Interviewer: The target is a barstar family protein from Deinococcus: MNLSALTETGPTCVHFASVQEVAAFLEHPCDLAVFHLRGAELGSEAQVFSRVARAMGFPAWFEHHRDALGDGLRDLAWHPAHGYLLIVWDAEEASARALEVLRHSWECSAPSWHVPSDHDEFGPLHPTPFHLVLVGQESRVFSDPAGEG

The starting antibody Fv, with heavy (HC) and light (LC) chains each numbered sequentially, is: VH: EVQLQESGPSLVKPSQTLSLTCSVTGDSISIKLWSWIRKFPGNKLEYMGYIPIEGITKYHPSLKSRISITRDTSKNQHYLQLSSVTTEDTATYYCANFSGEYWGEGTLVTVSA VL: DIVLTQSPATLSVTPGDSVSLSCRASQSVSKNLHWYQQKSHESPRLLIKYASTLESGIPSRFSGSGSGTDFTLSINSVETEDFGMYFCQQDNNFPYTFGGGTKLEIK

Modelled complex:
């Protein structure tokens, strides 16, 4: 897996990586806002809402449901950046349901960042990378049994 | 340029806790992963563990009950604590980044009565 | 734990010789095998990462090969500055482990 693609817009596919691959990528920082989640704290849909909101600094008015999560991920006005990277560490510790909720919400949101619309009153003015990486434990590349990645 | 420096006592008595500090300059510790490694007399290297950005700090199974690796991002430092030391813990202790590109100078810690 | 066995334990050579150092893993580590040099009173220095990738700043006379369980570090035309200890290290499975080392010394 070549993680250098995380600094560019591209396909809305979840990245799967080992600790080594992500650590090497982070040794050479770039202009991405990087957010971190712990797989062990993603045991339920409710935890996805609370943990993403904490990690990405969602405003206090954020409602904990899927539509609001999607809206927040398409907005991020409270954290302007040249691109966004969301990393889930120890992904095997997360429940499959929680990962499905997170992946789906990101998949529905990332296209508007990568290919902005001229007709959209909100969203980025320029193509902006927004990627999701699921990191395996103990030097493994995480394999998501629910999807092809 | 990234530089790492270990500091702490060079002599520790048996049963005490060994405490070492790794000070990092030229980089922020909050966005990277950091490791502790030790070298025993006789050139045997042991990877003690690492602290991730998020997730579970990983420790060598033989040390799991006695080791703690922590950090203070405001001081740009990370720490090693090894409790209940014996003479078998005498070694040179190094901090390094996770990928092994940068190492501290190492600090010899002797455990002796 | 994955055991890395390095051979020979000591290799005595004359500057200008070409040499190969062996590292064998007790189970597959894929390409997650790295080589370090350590001279007396110095910290380890990363030479080769992922079996064959030369670290920035390392002379091209160093090269690495192998995959799975058998790995080789090669030094083409040894220079006087190359004498010291050489360690392999795997990070495929935690705990990560080092080999016992090969001492490269002047004959």
């Amino acid at each position: 897996m070549n993680l250098s693609a995380l600094t560019e817009t591209g396909p809305t596919c979840v990245h799967f990586a080992s600790v080594q691959e992500v650590a090497a990528f982070l040794e050479h920082p770039c202009d991405l806002a990087v957010f971190h989640l712990r797989g062990a704290e993603l045991g339920s849909e409710a935890q996805v809402f609370s943990r993403v909101a904490r990690a990405m600094g969602f405003p206090a008015w954020f409602e904990h449901h899927r539509d609001a999560l999607g809206d927040g991920l398409r907005d991020l006005a409270w954290h302007p950046a040249h691109g966004y990277l969301l990393i889930v560490w120890d992904a095997e510790e997360a429940s499959a349901r929680a990962l499905e909720v997170l992946r789906h919400s990101w998949e529905c949101s990332a296209p508007s960042w990568h290919v902005p619309s001229d007709h959209d009153e909100f969203g980025p003015l320029h193509p902006t990378p927004f990627h999701l990486v699921l990191v395996g434990q103990e030097s493994r590349v995480f394999s998501d049994p629910a999807g092809e990645g | 340029e990234v530089q790492l420096q270990e500091s702490g006592p060079s002599l520790v008595k048996p049963s005490q806790t060994l405490s070492l500090t790794c000070s990092v300059t030229g980089d922020s510790i909050s966005i990277k992963l950091w490791s502790w490694i030790r070298k025993f007399p006789g050139n045997k290297l042991e990877y003690m563990g690492y602290i991730p950005i998020e997730g579970i700090t990983k420790y060598h199974p033989s040390l799991k009950s006695r080791i703690s690796i922590t950090r203070d991002t405001s001081k740009n430092q990370h720490y090693l604590q090894l409790s209940s030391v014996t003479t078998e813990d005498t070694a040179t202790y190094y901090c390094a980044n996770f990928s092994g590109e940068y190492w501290g100078e190492g600090t010899l810690v002797t455990v002796s009565a | 734990d994955i055991v890395l066995t390095q051979s020979p334990a000591t290799l005595s050579v004359t500057p200008g010789d070409s040499v190969s150092l062996s590292c064998r893993a007790s189970q597959s580590v894929s390409k997650n095998l790295h080589w370090y040099q350590q001279k007396s009173h110095e910290s380890p220095r990363l030479l080769i990462k992922y079996a064959s990738t030369l670290e920035s700043g390392i002379p091209s006379r160093f090269s690495g090969s192998g995959s799975g369980t058998d790995f080789t570090l090669s030094i083409n035309s040894v220079e006087t500055e190359d004498f010291g200890m050489y360690f392999c290290q795997q990070d495929n499975n935690f705990p990560y482990t080092f080999g016992g080392g090969t001492k490269l010394e002047i004959k």

Designer: All complexes here are computer models, so structures and binding outcomes alike are predicted, not measured.

Interviewer: The first mutant carries HC I53P in CDR-H2 and HC S99L in CDR-H3. How does it fare?

Designer: It is a better predicted binder and becomes the reference. Proline keeps isoleucine's contacts with target H36 and W89, though HC E54 leaves W89. Where serine only grazed the target's helix, leucine rests against A23 and A24. Covering those small hydrophobic side chains plausibly helps, but neither edit is tested alone.

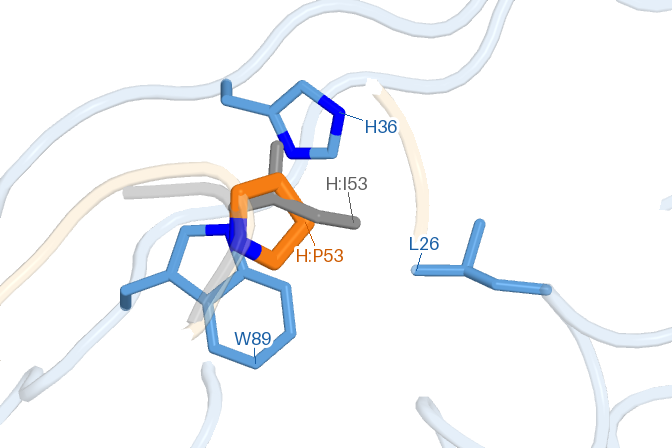
HC I53P near target L26, H36 and W89, with the old side chain gray, the new one orange and target residues blue. In every panel, a dashed line is a polar contact in that particular model; the text follows the consensus of the predictions, so the two can differ.

Interviewer: What about HC K32I and G55D with LC F94I?

Designer: Predicted binding is greatly reduced, and the model cannot place the antibody reliably. In the reference, HC K32 in CDR-H1 touches target L26 and holds E27 by a salt bridge and a backbone hydrogen bond, which isoleucine's side chain cannot make. HC G55 lies near target D90, which might repel an aspartate, and LC F94 contacts target E138. The cause remains open.

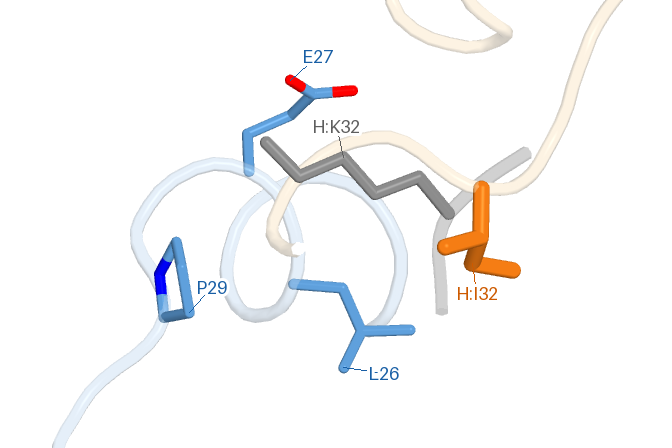
HC K32I, laid onto the earlier design's pose, with target L26, E27 and P29.

Interviewer: And HC L33F, Y50H and P53I?

Designer: This is expected to be a much weaker binder, with no dependable docking arrangement. All three positions had nonpolar contacts: HC L33 with target A23 and W89, Y50 with target V19, and P53 with target H36 and W89. The starting design accommodated isoleucine at 53, so I suspect the bulkier phenylalanine or more polar histidine.

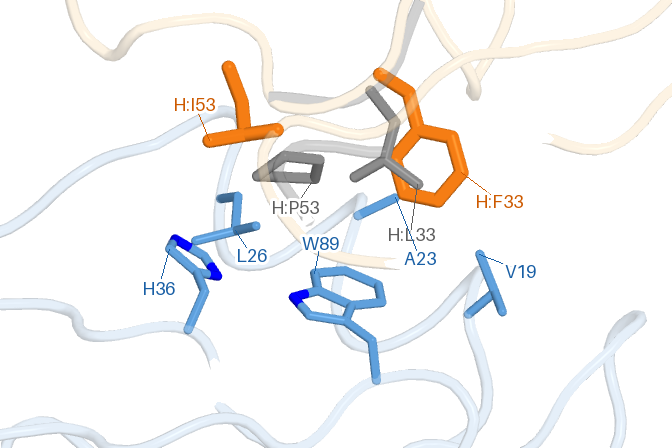
HC L33F and P53I, laid onto the earlier design's pose, with target V19, A23, L26, H36 and W89.

Interviewer: Next is HC Y50T with LC Y50S and F94Y.

Designer: It is a far poorer predicted binder, and its placement is uncertain. Small side chains replace HC Y50, which met target V19, and LC Y50, which brushed target Q20. LC F94, beside target E138, gains a hydroxyl. Removing the tyrosine rings may leave the binding surface poorly supported.

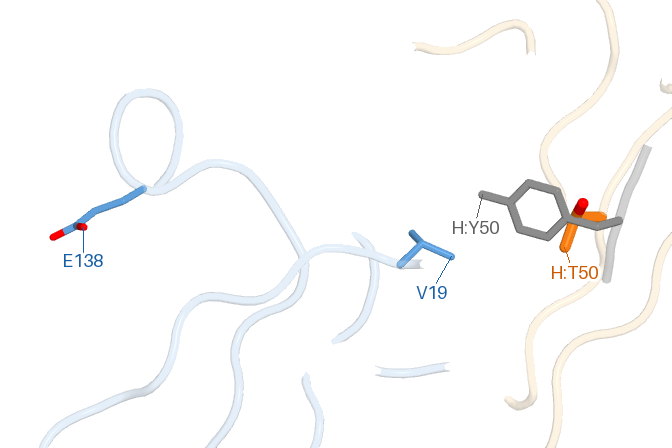
HC Y50T with target V19 and E138.

Interviewer: What happens with HC L99F and LC D91L?

Designer: Predicted binding is sharply reduced, again without a trustworthy complex. LC D91 in CDR-L3 lay against target Q20 and hydrogen-bonded through its backbone to Q20 and S139. Leucine keeps that backbone but may suit the polar surroundings badly. Phenylalanine could also be too large against target A23 and A24.

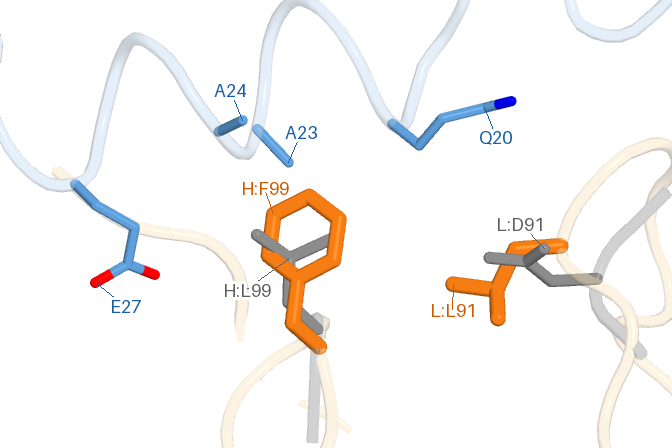
HC L99F and LC D91L with target Q20, A23, A24 and E27.

Interviewer: How about HC P53V and L99G?

Designer: The mutant is expected to be a much weaker binder. Valine preserves the contacts with target H36 and W89, but glycine gives up target A23 and A24, and HC K32 leaves target L26. Although HC E54 regains W89, the uncovered alanines seem the likeliest explanation.

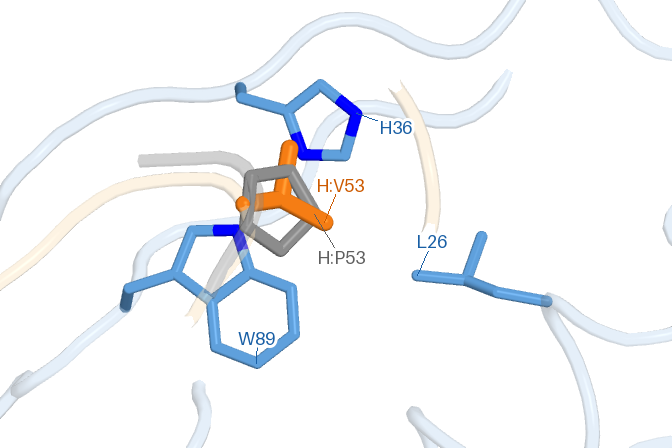
HC P53V with target L26, H36 and W89.

Interviewer: Now take HC I31N with LC N92D and F94I.

Designer: Predicted binding is improved, making this the new reference. HC I31 only skimmed target L26 and P29, whereas asparagine hydrogen-bonds to target H36. LC D92 turns a glancing contact into a backbone hydrogen bond with target S139. The new bonds may outweigh LC I94's fainter contact with target E138 and HC K32's departure from L26. Evidently F94I can be tolerated.

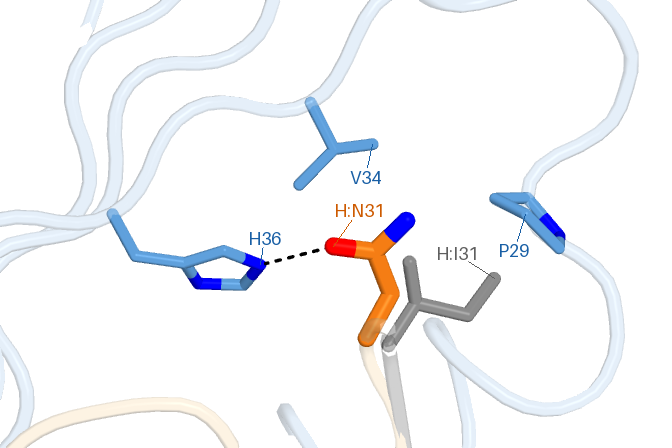
HC I31N with target P29, V34 and H36.

Interviewer: What comes of HC N31V with LC N32S and N93H?

Designer: That is a poorer predicted binder. Valine cannot hydrogen-bond to target H36 and merely brushes L26, much as isoleucine did. Neither new LC residue holds the target steadily. HC E54 gains target W89 and LC I94 gains target Q137, apparently without compensating. This supports a polar side chain at HC 31.

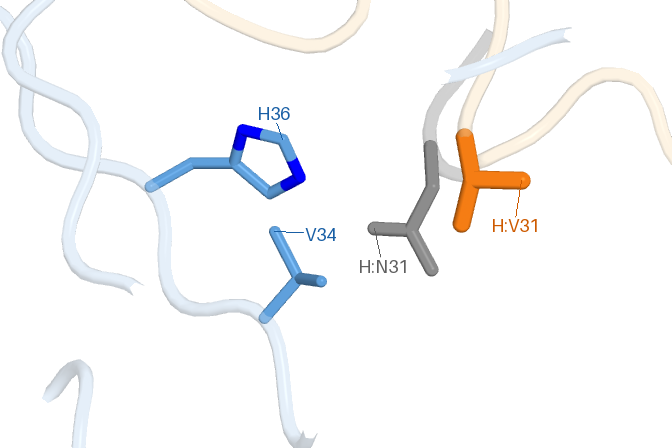
HC N31V with target V34 and H36.

Interviewer: Suppose HC K32I and G55D go onto this reference.

Designer: Predicted binding is greatly reduced. Isoleucine still touches target E27, but the salt bridge is gone. Aspartate finds no steady partner, while in its loop HC E54 loses a salt bridge to target R38 and HC I56 loses a backbone hydrogen bond to target D90. New nonpolar contacts with target L26, R38 and W89 do not rescue it. Either edit could be responsible.

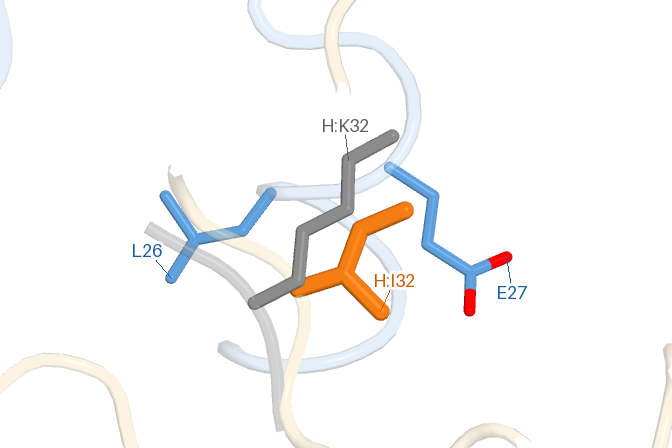
HC K32I with target L26 and E27.

Interviewer: And HC S30T, P52L and E101T?

Designer: This one is expected to be a stronger binder and takes over as the reference. HC E101 in CDR-H3 sat close to target E27, so neutral threonine probably relieves repulsion, and HC L99 now reaches E27. Leucine at 52 keeps proline's contact with target W89, and HC I56 settles against target R38 and W89. Position 30 stays clear of the target. The gain comes despite HC Y50 leaving target V19 and HC E54 losing its salt bridge to R38.

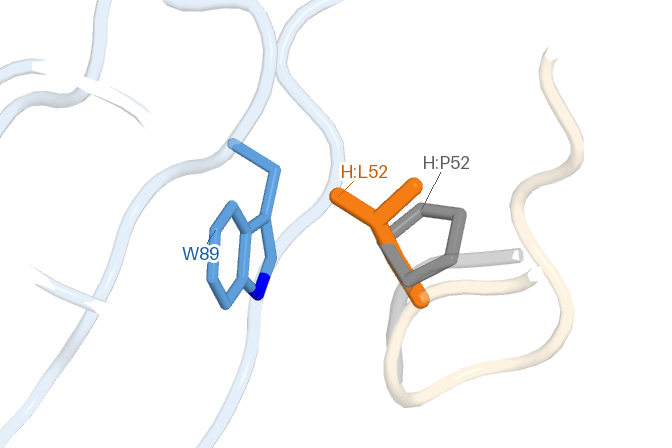
HC P52L with target W89.

Interviewer: What do LC V29I, S52T and E55H do?

Designer: Predicted binding is essentially unchanged, so the reference stays. None of these positions steadily touches the target before or after. A hydrogen bond to target S139 simply shifts from LC D91 to D92.

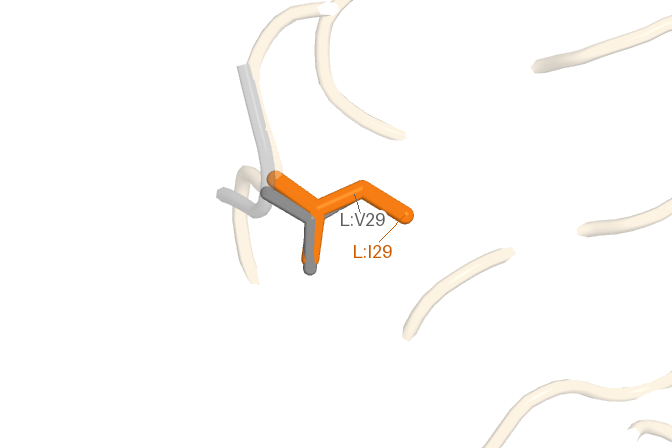
LC V29I, with no target residue close enough to draw.

Interviewer: Then consider HC L52I and K58D.

Designer: It is expected to be a weaker binder. Isoleucine still meets target W89, but the CDR-H2 charge reversal replaces a salt bridge to target D90 with neighbouring negative charges, the likely cost. Aspartate does hydrogen-bond to target Q137, and contacts with target V19 and Q20 are added. However, HC K32 loses its bond to target E27's backbone, and LC D91 its bond to target S139.

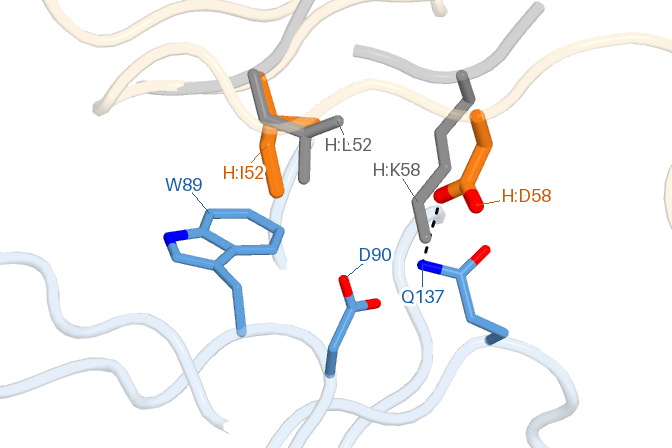
HC K58D and L52I with target W89, D90 and Q137.

Interviewer: How does HC F98Y with LC Y96F compare?

Designer: Predicted binding is about the same, and neither edit is kept. Tyrosine covers target V19, Q20 and A23 as phenylalanine did, suggesting the ring is what matters. LC 96 loses its hydroxyl and its hydrogen bond to target S139, but gains contact with target E138, perhaps an even trade.

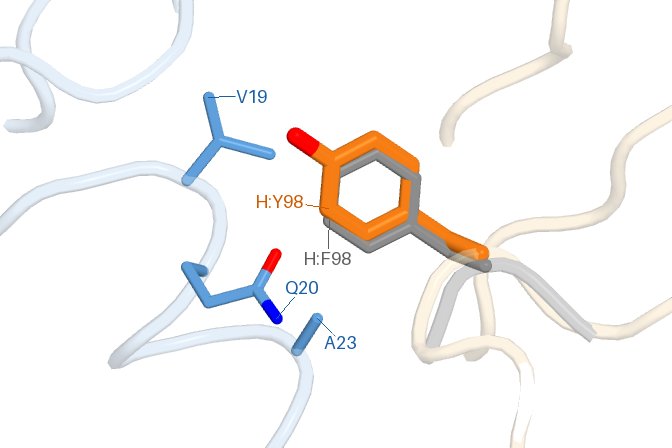
HC F98Y with target V19, Q20 and A23.

Interviewer: And HC L52M, P53Q and F98I?

Designer: The result is a poorer predicted binder. Isoleucine scarcely reaches target V19 and A23 and loses Q20. Glutamine keeps target H36 but leaves W89, while methionine touches both. Hydrogen bonds form to target R38 and Q20, but HC K32's backbone bond and L99's contact with target E27 disappear. Losing the ring at 98 may well contribute, though the edits cannot be separated.

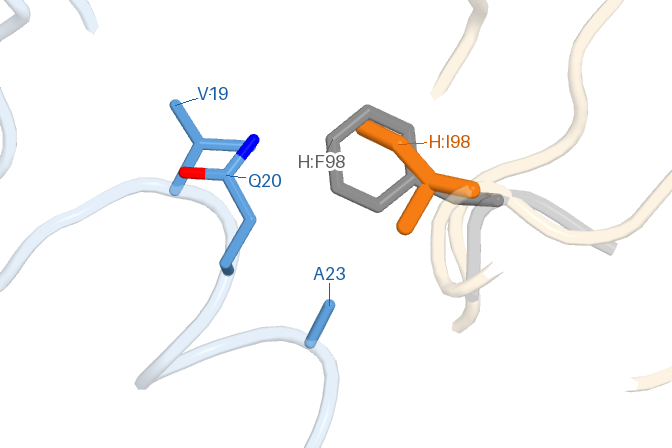
HC F98I with target V19, Q20 and A23.

Interviewer: Which design is best overall?

Designer: The reference carrying HC S30T, I31N, P52L, I53P, S99L and E101T with LC N92D and F94I. It has a confidently modelled interface and is a far better predicted binder than the start: VH: EVQLQESGPSLVKPSQTLSLTCSVTGDSITNKLWSWIRKFPGNKLEYMGYILPEGITKYHPSLKSRISITRDTSKNQHYLQLSSVTTEDTATYYCANFLGTYWGEGTLVTVSA VL: DIVLTQSPATLSVTPGDSVSLSCRASQSVSKNLHWYQQKSHESPRLLIKYASTLESGIPSRFSGSGSGTDFTLSINSVETEDFGMYFCQQDDNIPYTFGGGTKLEIK

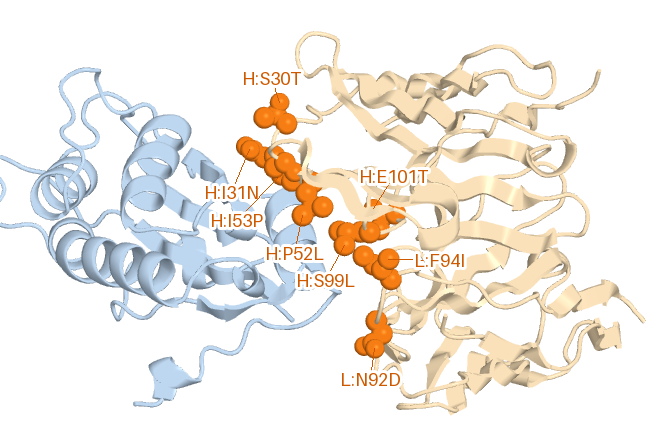
The final complex, with the target pale blue, the binder pale orange and side chains that differ from the start as orange spheres.

Interviewer: So what does this target want from a binder?

Designer: The predictions favor hydrophobic cover in two places. The target's helix from V19 to A24 takes an aromatic ring at HC 98 and leucine at HC 99. Target W89 takes nonpolar side chains at HC 33, 52, 53 and 56.

Around these, they favor polar partners: asparagine at HC 31 for target H36, lysines at HC 32 and 58 for target E27 and D90, and LC D91 and its loop for target Q20 and S139. A neutral residue at HC 101 appears preferable to an acid.

Since the edits came in groups, the cautions are inferences: avoid adding negative charge near target E27 or D90, stripping side-chain bulk from HC 98 or 99, or removing both chains' Y50 rings together.